# Substitutions in an antibody Fv modelled against Hfq

The target was the RNA chaperone Hfq from Desulfovibrio piger.

Target sequence: MRAQTSEDTFSRLAEKFEGKEVRVYLANGAILSGRITFKDGWVEVTEVRGGKSSLCNLNHVISISRM

Starting Fv, with VH and VL each numbered sequentially: VH: QVQLPESGPRLVKPSETLSLTCSVSGESITNILFDWTWIRQHPGKGLEWIGNIHGSGRINYSPSLKTRLTISIDTSKNQFYLRLNSATAADTAVYYCARTPDPLVVFLNRDYEPGVWGQGTTVTVSS VL: DIVMTQSPLSLPVTPGEPASISCRSSQSLVDDFDINLLDWYLQKPGQSPQLLIYLASNRDSGVPDRFSGSGSGTYFTLKISRVEAEDVGVYYCMQSLEPPYTFGQGTKVEIK

Backbone model:
């Protein structure tokens, strides 16, 4: 039985950032900065100042980096 | 496509400065997802990391070379540079510039190409 | 400095057969995000190195599925499920946990 290496790898790596302040680079060129929360194939990035949240599909995330 | 040709003198006299330029095309050298890296390979030997400059400007040097080494960037020319003072025969090598992934960044999109290397340039320091 | 030790240093292979290269570090390569900062490179004959695998298990763009990386902490493995003639060259592991970033000695893969 083949392991789900790419999807499992994404999920496990992305979960290591849960609740952390990160920078998220999206496929459309947008960059989101804030605290990340993962929700069933979606990510929510909440700006540290003002608490404004953006919700994006995990499939549109190119990369995640710590601040 | 991103390309990183290296250029500079191929022969350097002992005690003089080894100077190389990496000309980046196909993207901005200020991209914060990457490190802009110098690596060398001595004849018949493996790879040695020399240092890097991050798209944000942060610089790291190999401690063994740090006292002689300067890495710098010119964003208007989209180039980064290597200067190694007081060259000796031990500095003879093939020098590569590379775009390497920032270790703090996790790429989730497999189609994104974080690792790109130049062709390398041979520098000989004659004794 | 973190020392990277590869095994074997020479690996003759028959096309179509699997290959495995190990890389051991003198200290754990796990960062404070529980991410292993270990990359694999291939230098084909007469060419510059190319990134194959980053962060232990993630293939770079355009790298065939026959290449896989695994491991954590101080021990890592690169596997080629079926070696092709174009896979010959020298394979290097490299740690990027802390400067100076250091490479293993290299593993020369060649067709026997």
């Amino acid at each position: 039985m083949r392991a789900q290496t790419s999807e499992d790898t994404f999920s496990r790596l992305a979960e290591k950032f849960e609740g952390k302040e990160v920078r998220v680079y999206l496929a459309n060129g947008a960059i989101l900065s804030g605290r990340i929360t993962f929700k069933d194939g979606w990510v929510e990035v909440t700006e540290v100042r003002g608490g404004k949240s953006s919700l994006c599909n995990l499939n549109h995330v190119i990369s995640i980096s710590r601040m | 496509q991103v390309q990183l040709p290296e250029s500079g003198p191929r022969l350097v006299k002992p005690s003089e400065t080894l100077s190389l330029t990496c000309s980046v095309s196909g993207e901005s050298i200020t991209n914060i997802l990457f490190d802009w890296t110098w690596i060398r390979q001595h004849p018949g030997k493996g790879l040695e990391w020399i240092g890097n400059i991050h798209g944000s400007g942060r610089i790291n040097y190999s401690p063994s070379l740090k006292t002689r080494l300067t890495i710098s960037i010119d964003t208007s020319k989209n180039q980064f540079y290597l200067r190694l003072n007081s060259a000796t025969a031990a500095d003879t090598a093939v020098y590569y510039c590379a775009r390497t992934p920032d270790p703090l960044v996790v790429f989730l999109n497999r189609d994104y190409e974080p690792g790109v290397w130049g062709q390398g340039t041979t520098v000989t320091v004659s004794s | 400095d973190i020392v990277m030790t590869q095994s074997p240093l020479s690996l003759p292979v028959t096309p179509g057969e699997p290959a495995s290269i190990s890389c051991r570090s003198s200290q754990s390569l796990v960062d404070d995000f529980d991410i292993n900062l270990l990359d694999w490179y291939l230098q084909k004959p007469g060419q510059s190195p190319q990134l194959l695998i980053y962060l232990a298990s993630n293939r770079d763009s355009g790298v065939p599925d026959r290449f896989s990386g695994s491991g954590s902490g101080t021990y890592f493995t690169l596997k080629i499920s079926r070696v092709e003639a174009e896979d010959v060259g020298v394979y290097y592991c490299m740690q990027s946990l802390e400067p100076p970033y250091t490479f293993g000695q290299g593993t020369k893969v060649e067709i026997k």

None of these antibodies was made or assayed; all structures and binding outcomes are computed predictions.

## 1. VH L104Q

VH L104, in CDR-H3, only grazed Hfq I64, S65 and R66. The L104Q mutant was predicted to perform worse against the target than the starting design. It could not be placed reliably on Hfq, so the cost of exchanging leucine for a longer, polar side chain could not be traced to a contact.

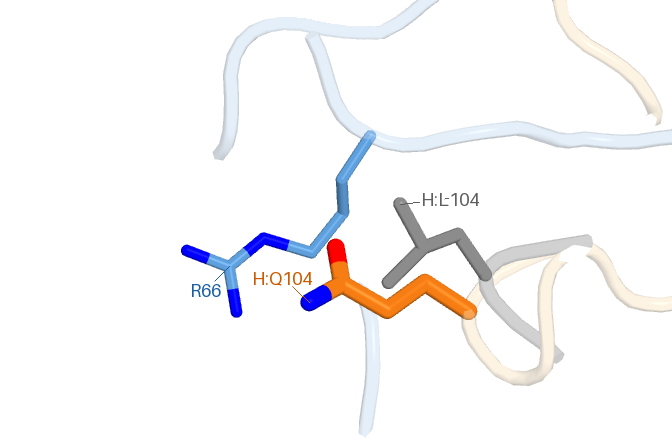
VH L104Q is shown near Hfq R66, with the old side chain in gray, the new one in orange and the target in blue. Throughout, dashed lines are the polar contacts of just the one model drawn; the text counts only contacts that most of the models share.

## 2. VH L104E and VL S57Q

The same leucine became glutamate, while VL S57, a CDR-L2 residue with no persistent target contact, became glutamine. With these substitutions, predicted affinity fell below that of the starting design. No dependable binding geometry emerged. A negative charge near Hfq R66 was apparently not enough to help, although the two changes were not separated.

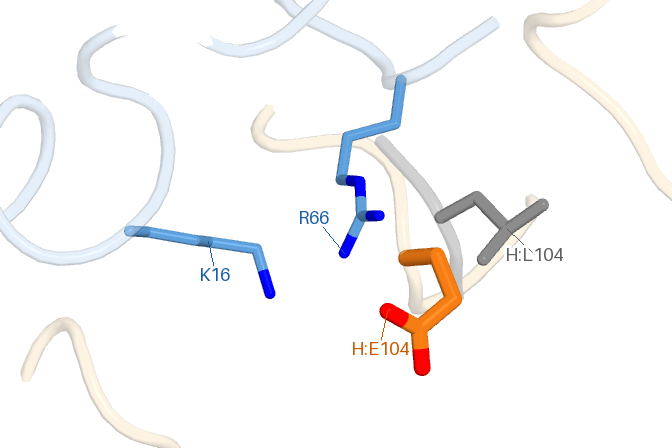
VH L104E is shown with Hfq K16 and R66.

## 3. VH L104Q with VL V30L and D32E

VH L104Q was combined with two CDR-L1 substitutions. VL V30 had no lasting contact with Hfq, whereas VL D32 formed a salt bridge with Hfq R66. Versus the starting design, this mutant was predicted to be the weaker binder. Its placement was uncertain, leaving open whether the longer glutamate kept the salt bridge. The VL changes did not rescue VH L104Q.

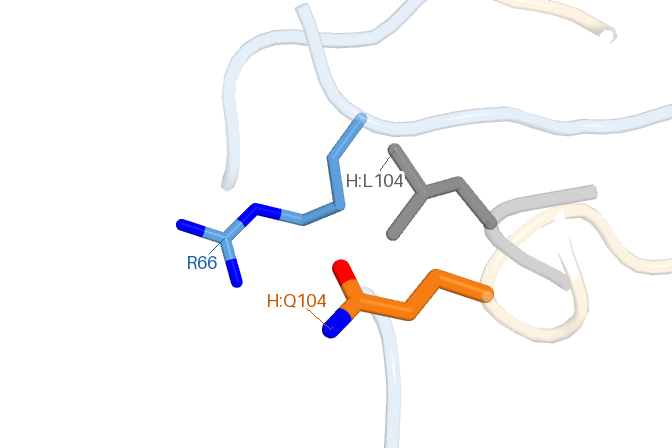
VH L104Q is shown beside Hfq R66.

## 4. VH R110K and P114L with VL L97I

None of the replaced residues, VH R110 and P114 in CDR-H3 and VL L97 in CDR-L3, touched Hfq consistently. The mutant performed better than the starting design in the predictions and became the best design so far.

The new residues made no regular target contacts either. Elsewhere, the VH P103 backbone gained a hydrogen bond to Hfq R66, while VH V106 lost its packing against Hfq L13 and VH Y112 lost its contact with Hfq I62. An indirect adjustment of CDR-H3 was plausible, but no single substitution could be credited.

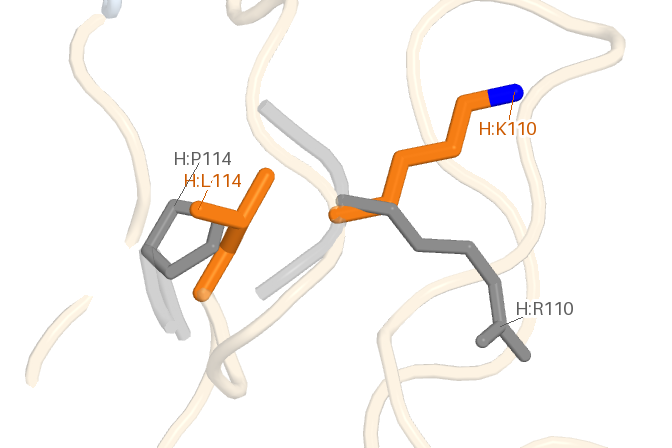
VH R110K and P114L are shown, with no Hfq residue near enough to be drawn.

## 5. VH L33G with VL D32E and F33K

VH L33, in CDR-H1, rested against Hfq Y25. VL D32 now only brushed Hfq K20, and VL F33 lay against Hfq F17, K20 and R66. When all three were substituted, predicted affinity fell sharply. The complex was too uncertain to assign contacts. Glycine removed the side chain that had met Hfq Y25, and lysine brought positive charge toward two basic target residues; either could have contributed.

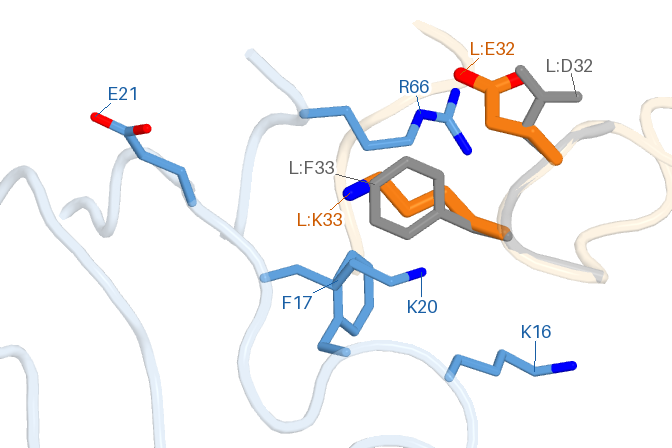
VL F33K and D32E are superimposed on the earlier design's pose, with Hfq K16, F17, K20, E21 and R66.

## 6. VL F33Q

Glutamine alone replaced the VL F33 ring that contacted Hfq F17, K20 and R66. Compared with the best design so far, the mutant was expected to be a much weaker binder. It had no well-defined bound position, but the single change showed that this site was sensitive. A long, flexible amide may have fitted poorly against Hfq F17 and the aliphatic stems of the two basic residues.

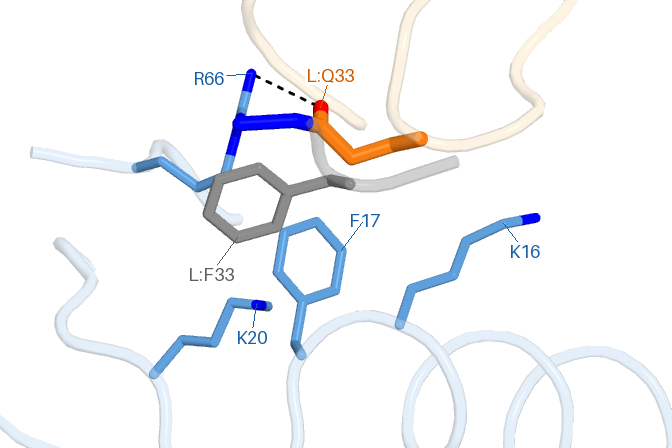
VL F33Q is shown among Hfq K16, F17, K20 and R66.

## 7. VH L33K, V106W and F107N

VH L33 contacted Hfq Y25, and VH F107 lightly touched Hfq I62 and S63. VH V106 packed against Hfq F17 and shared a backbone hydrogen bond with Hfq I64. The triple mutant was predicted to perform far worse than the best design so far. Its contacts could not be established. Tryptophan may have been too large for a site between the target's helix and strand, although the other substitutions also removed hydrophobic side chains.

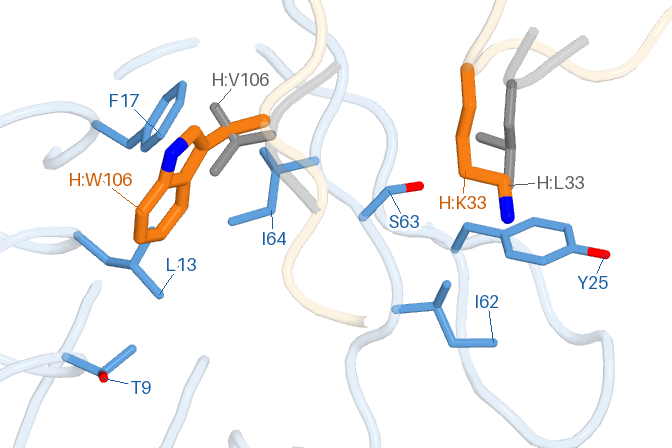
VH V106W and L33K are shown with Hfq residues including L13, F17, Y25 and I64.

## 8. VH K110R and VL I35F

VH K110, which had no stable target contact, reverted to arginine, and VL I35, which lay against Hfq K16 and F17, became phenylalanine. With this pair, predicted affinity held about level, and neither substitution was carried forward. The arginine remained unengaged, and the phenylalanine met the same two helix residues as isoleucine. This CDR-L1 site seemed to accept a larger hydrophobic group without evident benefit.

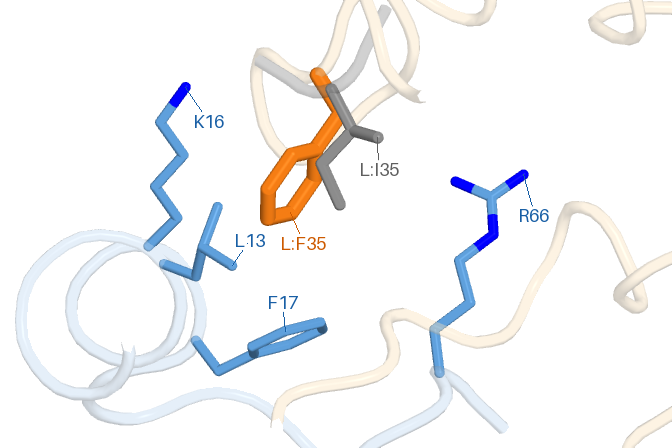
VL I35F is shown with Hfq L13, K16, F17 and R66.

## 9. VH L33Y and L104P

In the best design so far, VH L33 touched Hfq Y25, while VH L104 leaned on Hfq R66 and formed a backbone-to-backbone hydrogen bond with it. Versus that design, the double mutant was computed to be a far weaker binder. No trustworthy arrangement of the complex was obtained. Proline restricts the backbone and lacks an amide hydrogen, so it may have disturbed the pairing with Hfq R66; the bulkier tyrosine could also have mattered.

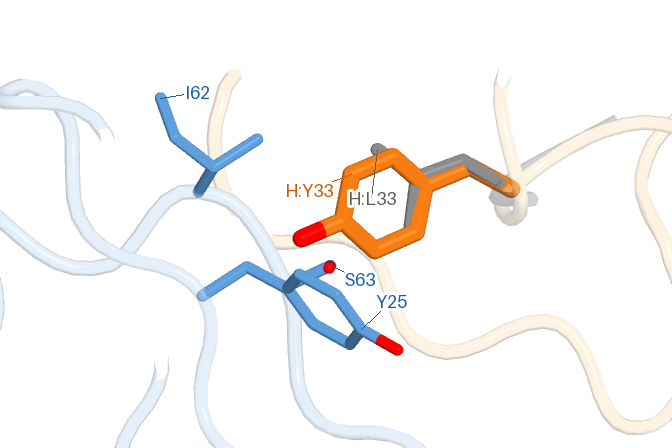
VH L33Y is overlaid on the earlier design's pose, with Hfq Y25, I62 and S63.

## 10. VH L108N

VH L108, in CDR-H3, sat among the hydrophobic Hfq residues L13, L58, V61 and I64, and its backbone paired with that of Hfq I62. The asparagine mutant was predicted to perform better than the best design so far and replaced it.

Asparagine kept the backbone pairing, packed against Hfq F10 and I62, and added a hydrogen bond to the backbone of Hfq V61. The Fv shifted on the target: VH V106 gained contacts with Hfq F10 and L13, and VH P103 lost its bond to Hfq R66. The short amide probably helped by satisfying a backbone group within an otherwise hydrophobic patch.

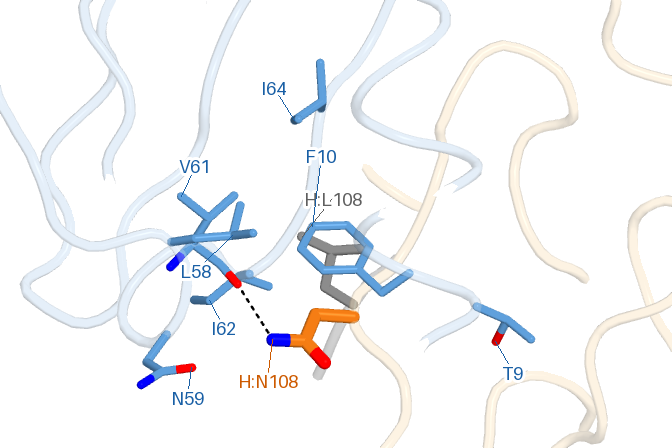
VH L108N is shown with Hfq residues including F10, L58, V61, I62 and I64.

## 11. VH L104N and VL F33T

Both replaced residues bordered Hfq R66. VH L104 met it through packing and a backbone hydrogen bond, and VL F33 touched it along with Hfq F17 and K20. On introducing the pair, predicted affinity rose, and both substitutions were retained.

VH N104 lay against Hfq R66 and hydrogen-bonded to its backbone. VL T33 preserved the contacts with Hfq F17 and K20 while hydrogen-bonding to R66, and VL I35 gained contact with Hfq L13. Compact polar groups may have combined packing and bonding in a way the longer glutamine could not at either site. However, the glutamines were tried in earlier backgrounds, and neither new substitution was examined alone.

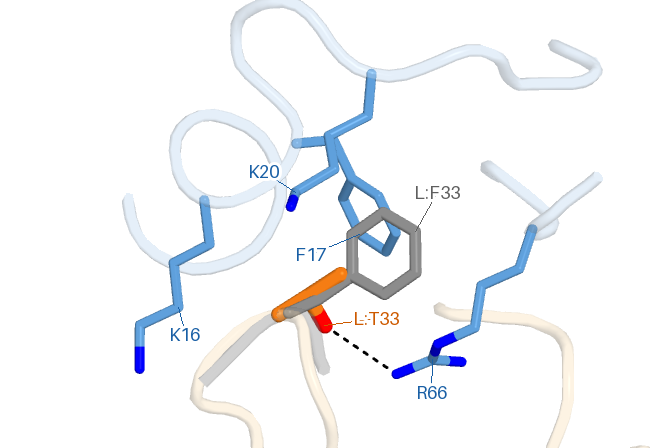
VL F33T is shown with Hfq K16, F17, K20 and R66.

## 12. VH V106N, F107L and K110R

VH V106 now contacted Hfq F10, L13 and F17 while pairing with the I64 backbone, and VH F107 rested on Hfq S63. VH K110 had come to touch Hfq E7 and hydrogen-bond to the N59 backbone. Relative to the best design so far, the mutant was predicted to be a much weaker binder. Its binding mode was unresolved. Placing asparagine against three hydrophobic side chains was a likely penalty, although the other two changes could have added to it.

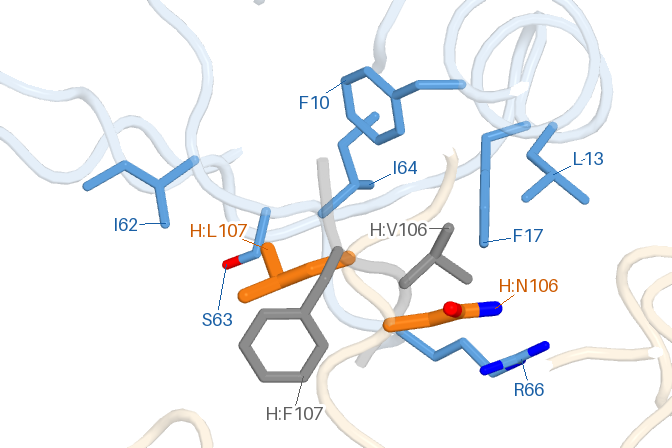
VH V106N and F107L are laid over the earlier design's pose, with Hfq residues including F10, L13, F17 and S63.

## 13. VH I59T and N108L with VL T33E

VH I59, in CDR-H2, made no sustained target contact. VH N108 hydrogen-bonded to the backbone of Hfq V61 and I62, and VL T33 bonded to Hfq R66 while touching F17 and K20. In the predictions, this mutant performed far worse than the best design so far. No reliable interface was found. Losing the amide and hydroxyl hydrogen bonds could explain the decline, which a negative charge near Hfq K20 and R66 evidently did not offset.

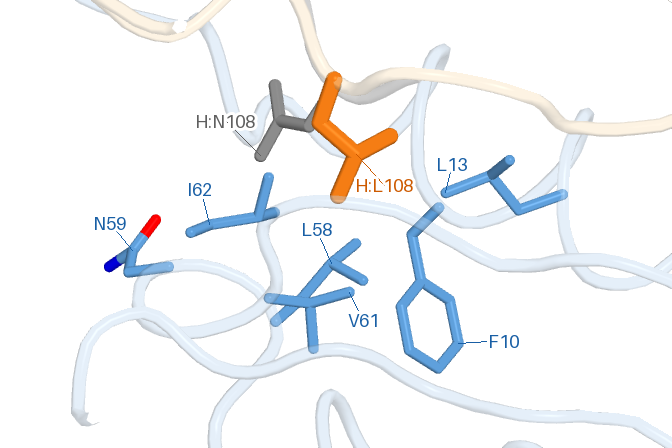
VH N108L is shown with Hfq F10, L13, L58, N59, V61 and I62.

## 14. VH L33I, V106I and N108L

Isoleucine replaced both VH L33, beside Hfq Y25, and VH V106, against Hfq F10, L13 and F17. VH N108, bonded to the Hfq V61 backbone, reverted to leucine. With these substitutions, modelled affinity dropped steeply. The new contacts could not be determined. The reversion undid a substitution that had helped on its own, making it a plausible contributor, but the isoleucines could not be assumed harmless.

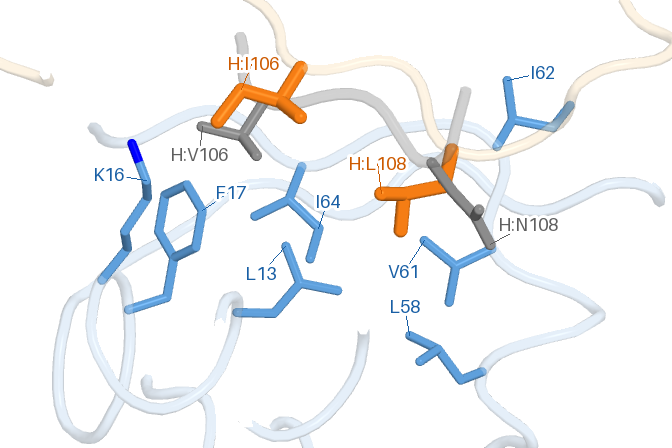
VH N108L and V106I are shown with Hfq residues including L13, F17, V61 and I64.

## 15. VL I35E, N58L and R59L

VL I35 packed against Hfq L13 and F17. In CDR-L2, VL N58 contacted Hfq T9, and VL R59 skimmed Hfq T5. Versus the best design so far, the mutant was expected to be the weaker binder.

VL E35 formed salt bridges with Hfq R12 and K16 and still touched L13, but no longer F17. VL L58 stayed against Hfq T9, VL L59 had no regular partner, and VL L55 gained contact with Hfq L13. Meanwhile, VL D34 lost both its salt bridge and its backbone hydrogen bond to Hfq K16. The new charge pairs may therefore have displaced more useful interactions.

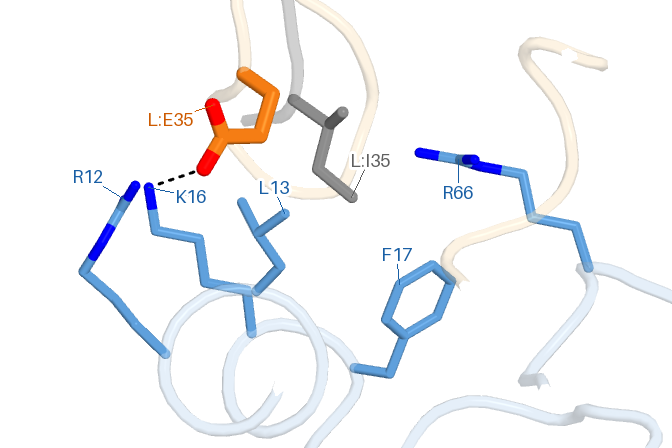
VL I35E is shown with Hfq R12, L13, K16, F17 and R66.

## 16. VH V106F and VL N58F

Phenylalanine replaced VH V106, which contacted Hfq F10, L13 and F17, and VL N58, which contacted Hfq T9. The mutant was predicted to perform worse than the best design so far and was not retained.

VH F106 kept the backbone bond with Hfq I64 and the packing against L13 and F17, but touched R66 in place of F10. VL F58 met Hfq D8 and T9, while VL I35 and L55 gained contacts with Hfq K16 and L13, respectively. Broader contact did not help, possibly because the ring fitted the site beside Hfq F10 less well than valine.

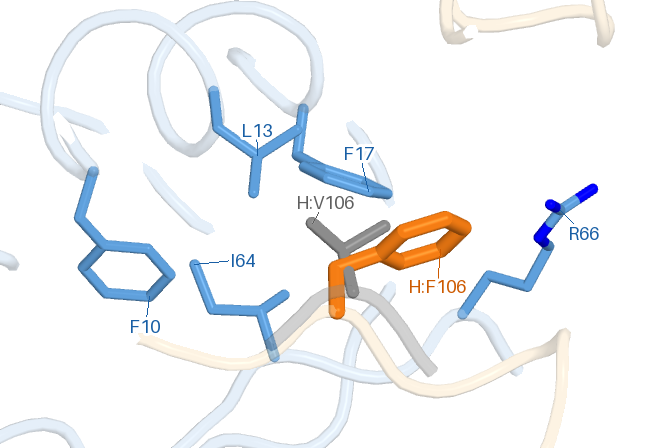
VH V106F is shown with Hfq F10, L13, F17, I64 and R66.

## Final design and predicted preferences of Hfq

Mutant 11 was the best design overall. It carried VH L104N, L108N, R110K and P114L with VL F33T and L97I. It was predicted to bind far better than the starting Fv, and its interface was modelled with moderate confidence.

Final sequence: VH: QVQLPESGPRLVKPSETLSLTCSVSGESITNILFDWTWIRQHPGKGLEWIGNIHGSGRINYSPSLKTRLTISIDTSKNQFYLRLNSATAADTAVYYCARTPDPNVVFNNKDYELGVWGQGTTVTVSS VL: DIVMTQSPLSLPVTPGEPASISCRSSQSLVDDTDINLLDWYLQKPGQSPQLLIYLASNRDSGVPDRFSGSGSGTYFTLKISRVEAEDVGVYYCMQSIEPPYTFGQGTKVEIK

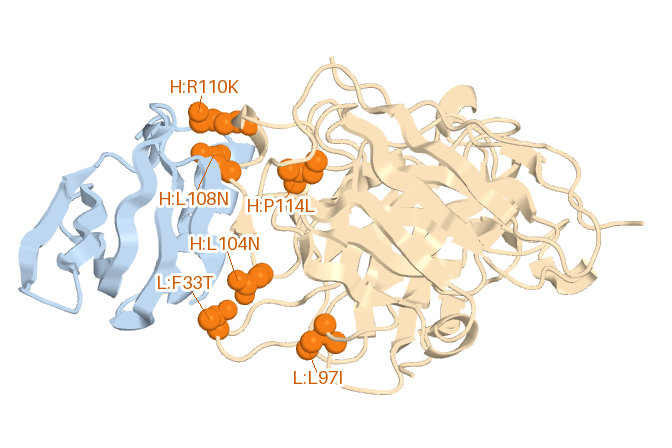
The final complex is shown with Hfq in pale blue, the Fv in pale orange and the side chains that differ from the start as orange spheres.

The predictions favored a CDR-H3 running along the Hfq I62–R66 strand, with backbone pairing at VH 106 and 108. Valine suited VH 106, facing Hfq F10, L13 and F17. Asparagine at VH 108, bonded to the Hfq V61 backbone, gave the only gain isolated to one substitution. Around Hfq R66, the short polar pair VH N104 and VL T33 was favored, alongside a salt bridge from VL D31. The best design also kept acidic VL D34 at Hfq K16, hydrophobic VL I35 against the helix and VH L33 against Hfq Y25.

The predictions disfavored glutamine at VH 104 or VL 33. On the less direct evidence of combined substitutions, they also disfavored glutamate or proline at VH 104, charged residues at VL 33, larger or polar residues at VH 106, replacement of VH L33, and an acidic VL 35 competing for Hfq K16.